# Nanobody edits against a streptococcal VOC domain-containing protein

The starting design is a nanobody that sits against a largely helical, acidic patch of a VOC domain-containing protein from Streptococcus. All structures and binding effects here come from a prediction model, not from experiments.

Target sequence: MRMIDHFEIKVKDLQISEGFYRSFLAPLDYKLAFKTSSLISFLSPNSPHPGGDFWLTQGTQDPVHFAFLAENKEEVQACYEAGLEAGGRDNGVPGYRSEHPIYYAAFMIDLDGNNIEVVCHKE

Starting nanobody: DVQLVESGGGLVQPGGSLRLSCVASPFKLSFYRTGWVRQAPGKGLEWVSDITHLDNINYADSVKGRFAISRDNAKNTLYLQMNRLKPEDTAVYYCARHSYAGRRGGKPRIAIAGQGTQVTVSS

Predicted structure:
Amino acid sequence: MRMIDHFEIKVKDLQISEGFYRSFLAPLDYKLAFKTSSLISFLSPNSPHPGGDFWLTQGTQDPVHFAFLAENKEEVQACYEAGLEAGGRDNGVPGYRSEHPIYYAAFMIDLDGNNIEVVCHKE
Amino acid sequence: DVQLVESGGGLVQPGGSLRLSCVASPFKLSFYRTGWVRQAPGKGLEWVSDITHLDNINYADSVKGRFAISRDNAKNTLYLQMNRLKPEDTAVYYCARHSYAGRRGGKPRIAIAGQGTQVTVSS
Repeated sequence: MRMIDHFEIKVKDLQISEGFYRSFLAPLDYKLAFKTSSLISFLSPNSPHPGGDFWLTQGTQDPVHFAFLAENKEEVQACYEAGLEAGGRDNGVPGYRSEHPIYYAAFMIDLDGNNIEVVCHKE
Repeated sequence: DVQLVESGGGLVQPGGSLRLSCVASPFKLSFYRTGWVRQAPGKGLEWVSDITHLDNINYADSVKGRFAISRDNAKNTLYLQMNRLKPEDTAVYYCARHSYAGRRGGKPRIAIAGQGTQVTVSS
């Protein structure tokens, strides 16, 4: 299976964003992998990257859109709730997206303005 | 289909103990902020305790040190160990799943609750 090996975003407040992504990604079983004063990484359960596949570094960047893959609809729902709990802003409640077959997703604005998504391709 | 089923209530003398159980289906308790609320005769709902999807545990001041919440993820069951019970603990105890969706302010709301289990503390 081929996919992005690792991905990094720049965040204004590293500690606050760590808290947000720890909450948001917990239903997907991501774990904190690497942490220093200037960077933090998370590791998804099946990633081959020993240092982590999702990284936060201190800095400023324009908002981007990206998505995390979930295994089922319950994980999509749980991530959405967890993101709201952690201070994220609703950008699309969990639901089917009619433009794509077998596409169930939720959208949220993270603490830096990124349009983040969690999606599963299960019925 | 989503349900929380409480058990373990009963009549107990002051100073006694009870352990409440709550079995959830078909959702994973570990994905949500879940806990216990209670309603004494003629009173409103009082929040008692909860455990977050990050395993942070919170208690109302009135029960701190006497009650202990826990969760068994394999059995999808939430527990409330109640020790040193007092007459003012007399109430129907409800297991609840909380949600931050549509909330006003920083407090979650009860999204799902069980039928309740009666706890009566009297001589």

Numbering runs sequentially along each chain, without an antibody scheme. The binder's Phe31, His53 and Leu54 cover the target's Arg22, Ser23 and Pro27. Its Tyr32, Arg33, Ser99, Tyr100 and Arg103 gather around the target's Glu81, Leu84 and Glu85. Each design makes one edit to the incumbent, the best nanobody so far.

## 1. His98→Arg

Q: What does His98→Arg do?

A: Predicted binding is weaker. Histidine only grazes the target's Glu81, and the arginine variant cannot be placed reliably. So faint a contact does not explain the loss, and His98 stays.

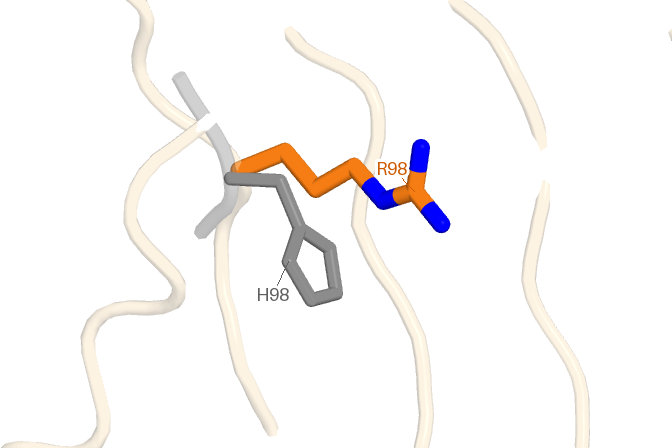
His98→Arg has no target residue near enough to draw; close-ups show old side chains in gray, new ones in orange and target residues in blue. Throughout, dashed lines are the polar contacts of just the one model drawn; some don't hold up in repeat predictions, and the text doesn't count them.

## 2. Arg33→His

Q: How does Arg33→His fare?

A: The edit is predicted to be harmful. Arginine forms a salt bridge with the target's Glu85, while the variant has no dependable pose. Histidine, shorter and mostly uncharged, probably cannot replace that pairing.

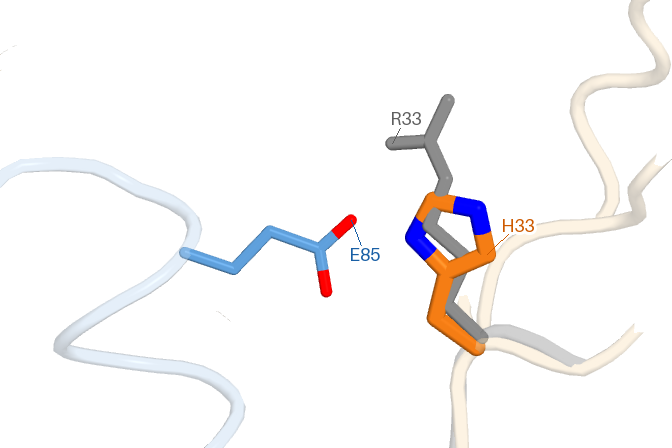
Arg33→His, laid onto the incumbent's pose, beside target Glu85.

## 3. Leu54→Tyr

Q: What follows from Leu54→Tyr?

A: This design is expected to be a weaker binder. Leucine rests against the target's Arg22 and Ser23. A larger aromatic ring may fit poorly there, though the variant's placement is too uncertain to tell.

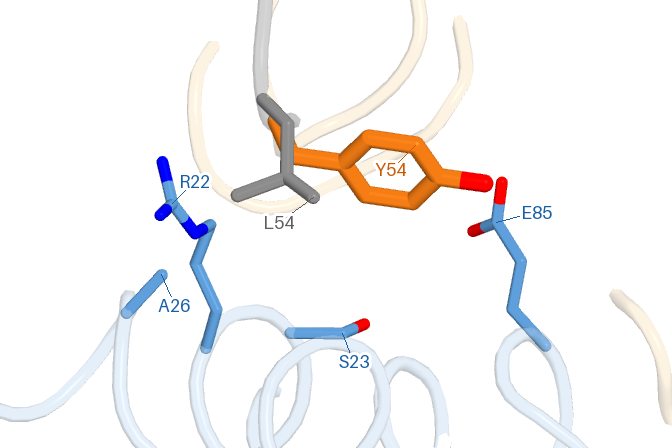
Leu54→Tyr, overlaid on the incumbent's pose, with target Arg22, Ser23, Ala26 and Glu85.

## 4. Tyr32→Trp

Q: How does Tyr32→Trp compare with the incumbent?

A: Predicted binding is stronger, and this design becomes the incumbent. Tyrosine lies against the target's Glu81. Tryptophan keeps that contact, spreads onto Gln77 and Ala78, and hydrogen-bonds to Glu74. Its broad ring and NH donor appear to suit this helix, outweighing a lost hydrogen bond from the binder's Arg103 to the backbone of target Leu84.

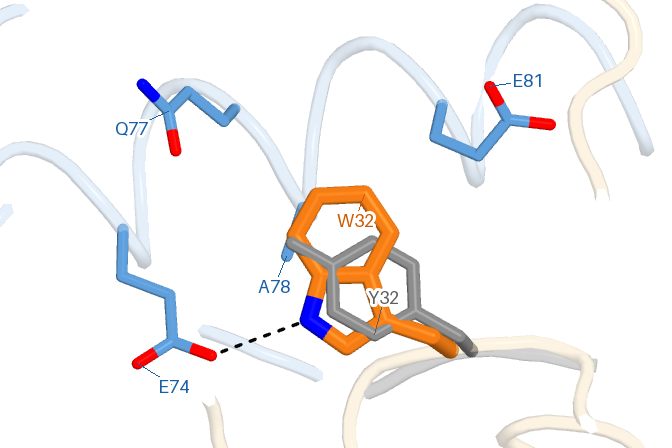
Tyr32→Trp with target Glu74, Gln77, Ala78 and Glu81.

## 5. Trp32→His

Q: What is the effect of Trp32→His?

A: The design is expected to be a much weaker binder. Tryptophan spans the target helix from Glu74 to Glu81, whereas histidine yields no trustworthy arrangement. It can also donate a hydrogen bond, but its smaller, more polar ring probably covers too little surface.

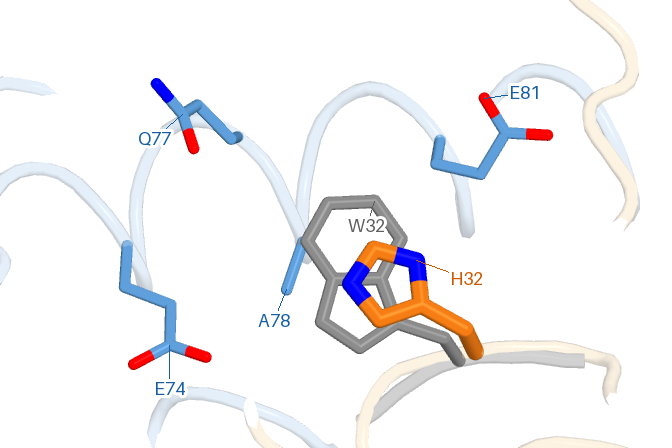
Trp32→His beside target Glu74, Gln77, Ala78 and Glu81.

## 6. Phe27→Arg

Q: What happens with the binder's Phe27→Arg?

A: Predicted binding is far weaker. Phenylalanine hardly reaches the target's Glu74, and the variant has no settled pose, so contacts offer little explanation. The ring may instead support the nanobody's own binding loop.

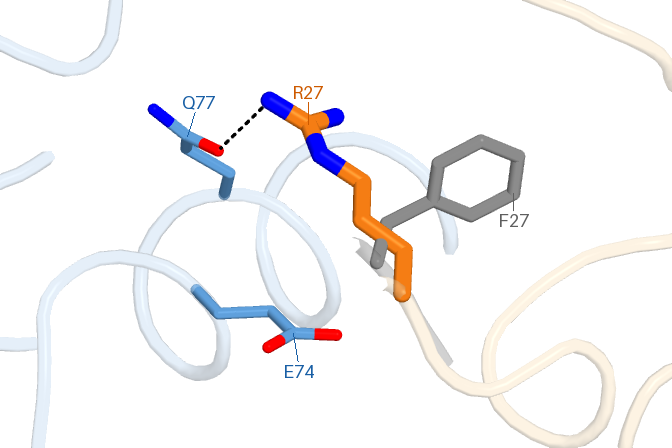
Phe27→Arg near target Glu74 and Gln77.

## 7. Tyr100→Thr

Q: How does Tyr100→Thr turn out?

A: It is predicted to be very harmful. Tyrosine leans on the target's Leu84 and Glu85, and its backbone hydrogen-bonds to Glu81. With threonine the docking is uncertain; the short, branched side chain likely cannot supply the same packing.

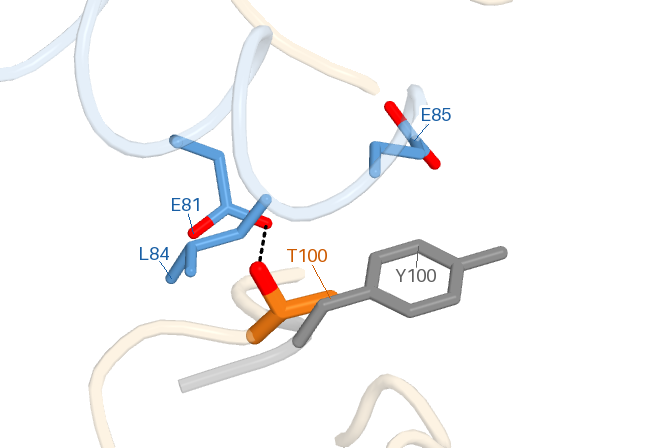
Tyr100→Thr with target Glu81, Leu84 and Glu85.

## 8. Ser30→Arg

Q: What does Ser30→Arg do?

A: The edit is predicted to be helpful and joins Trp32 in the incumbent. Serine has no lasting target contact, but arginine forms a salt bridge with Asp29 in a target loop. Its length and positive charge plausibly bring that carboxylate within reach. The binder's His53 also gains packing against target Pro27.

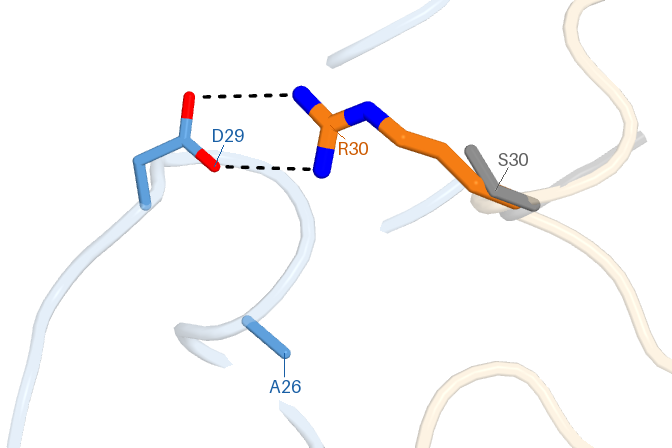
Ser30→Arg with target Ala26 and Asp29.

## 9. Trp32→Arg

Q: What follows from Trp32→Arg?

A: Predicted binding is much weaker. Arginine merely brushes the target's Gln77, Ala78 and Glu81, where tryptophan packs, and the hydrogen bond to Glu74 disappears. Even between glutamates, positive charge seems a poor substitute for a broad, rigid ring.

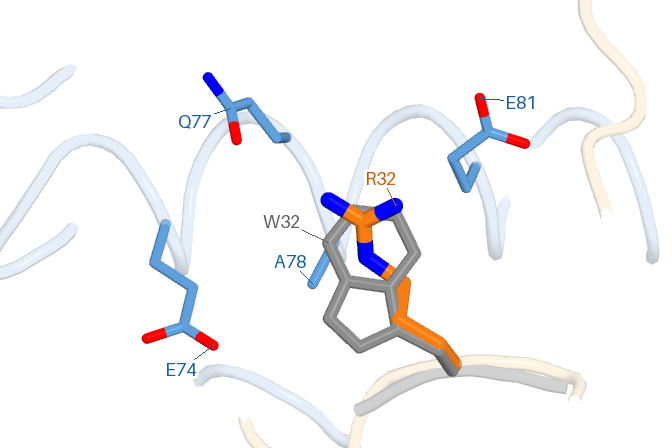
Trp32→Arg alongside target Glu74, Gln77, Ala78 and Glu81.

## 10. Tyr100→Lys

Q: How does Tyr100→Lys fare?

A: This design is expected to be a weaker binder. Lysine preserves the backbone hydrogen bond to target Glu81 and the packing on Leu84 and Glu85. However, it lacks the packing against Glu81 that tyrosine shows in this incumbent, and the binder's His53 loses its contact with target Pro27. A flexible chain may cover the helix less well than a ring.

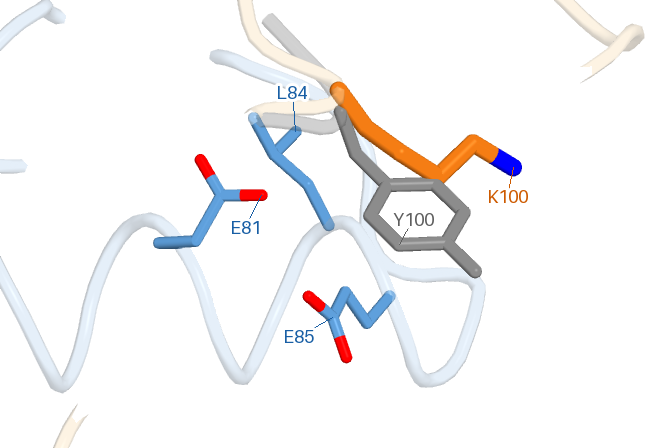
Tyr100→Lys beside target Glu81, Leu84 and Glu85.

## 11. Tyr100→Arg

Q: What is the effect of Tyr100→Arg?

A: It is predicted to be harmful. Arginine keeps and loses the same contacts as lysine, and binder His53 again leaves target Pro27. Together with threonine, these edits suggest that a long side chain recovers only part of what tyrosine provides.

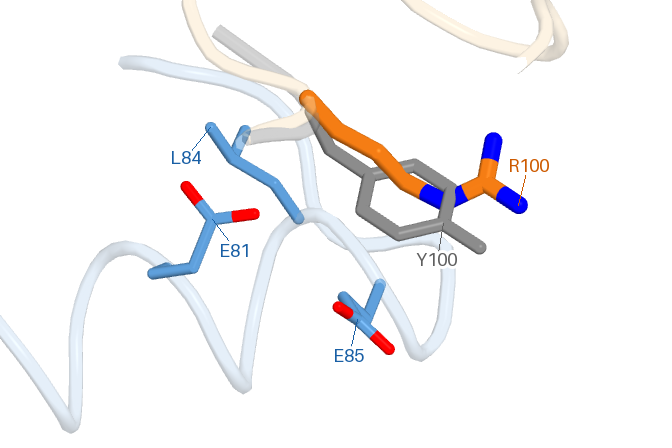
Tyr100→Arg alongside target Glu81, Leu84 and Glu85.

## 12. Thr52→Asn

Q: What happens with Thr52→Asn?

A: The design is expected to be a stronger binder, so Asn52 is carried forward with Arg30 and Trp32. Threonine only skims the target's Glu85, while asparagine hydrogen-bonds to it, probably because its amide reaches farther. The predicted gain comes despite binder His53 no longer packing against target Ser23.

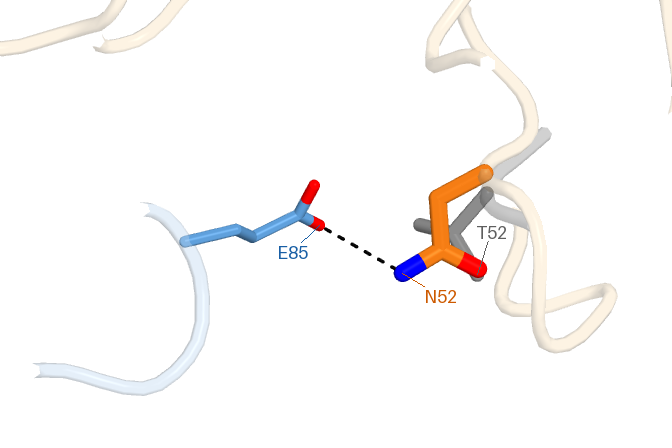
Thr52→Asn with target Glu85.

## 13. Arg103→Asn

Q: How does Arg103→Asn compare with the incumbent?

A: The edit is predicted to be harmless but brings no clear gain, so Arg103 stays. In this incumbent, arginine again hydrogen-bonds to the backbone of target Leu84, whereas asparagine makes no persistent contact. That bond apparently contributes little.

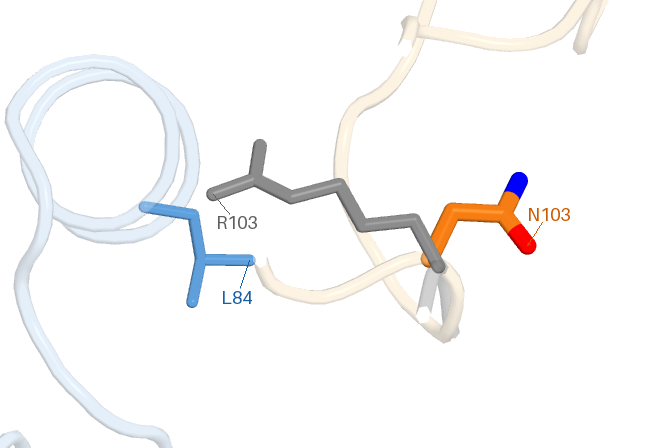
Arg103→Asn near target Leu84.

## 14. Arg30→Ser

Q: How does Arg30→Ser turn out?

A: Predicted binding is weaker, and the incumbent stands. The salt bridge to target Asp29 vanishes, and serine finds no steady partner. This mirrors design 8 and suggests that the bridge still matters with Asn52 present.

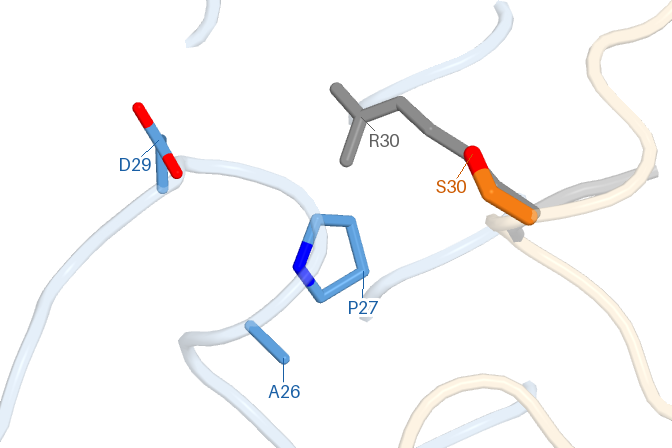
Arg30→Ser with target Ala26, Pro27 and Asp29.

## 15. Phe31→Trp

Q: What does Phe31→Trp do?

A: It is predicted to be harmful. Phenylalanine nestles among the target's Pro27, Glu74, Glu75 and Ala78, linking two helical segments. Tryptophan packs only against Ala26 and Pro27, perhaps because it is too bulky for that niche. Binder His53 regains its packing on target Ser23, apparently without making up the difference.

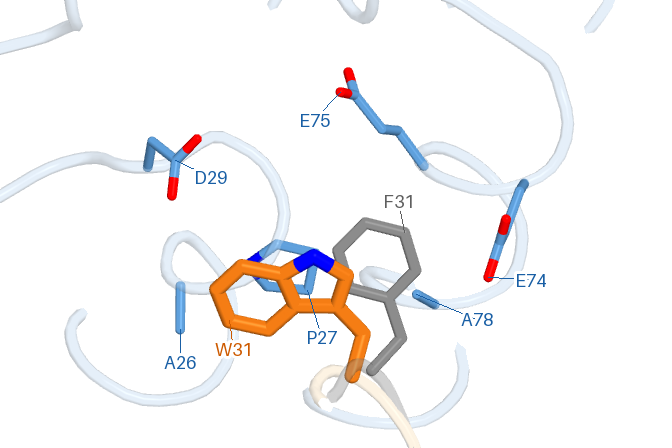
Phe31→Trp among target Ala26, Pro27, Asp29, Glu74, Glu75 and Ala78.

## The final design and what the target favors

The best overall is design 12, which carries Ser30→Arg, Tyr32→Trp and Thr52→Asn. It is expected to be a far stronger binder than the start, and its interface is predicted with confidence.

Final nanobody: DVQLVESGGGLVQPGGSLRLSCVASPFKLRFWRTGWVRQAPGKGLEWVSDINHLDNINYADSVKGRFAISRDNAKNTLYLQMNRLKPEDTAVYYCARHSYAGRRGGKPRIAIAGQGTQVTVSS

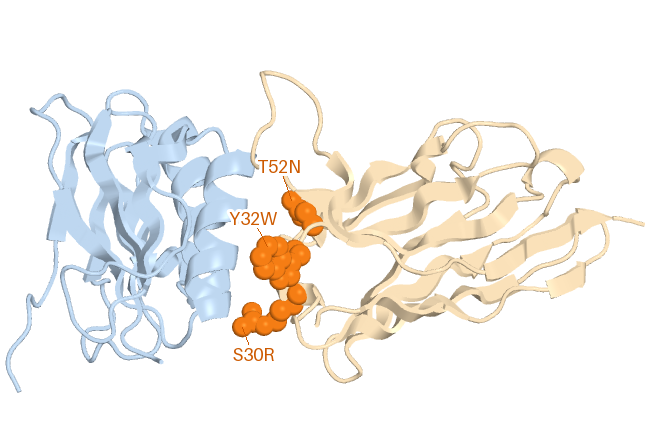
The whole final complex, with the target pale blue, the binder pale orange and the side chains that differ from the start as orange spheres.

The predictions favor aromatic side chains of particular sizes on the target's helices: phenylalanine at binder position 31, tryptophan at 32 and tyrosine at 100. Around these, they favor partners for exposed carboxylates, with Arg30 meeting target Asp29, and Arg33 and Asn52 sharing target Glu85. The binder's Lys28, His53 and Ser99 add hydrogen bonds but are never varied, while position 103 tolerates asparagine.

The predictions disfavor extra bulk at binder positions 31 and 54, and small or positively charged replacements at 32 and 100. They also favor keeping the binder's Phe27 and His98 over arginine, despite their faint contacts. On this acidic surface, added positive charge appears to help only where it reaches a specific partner without displacing useful packing.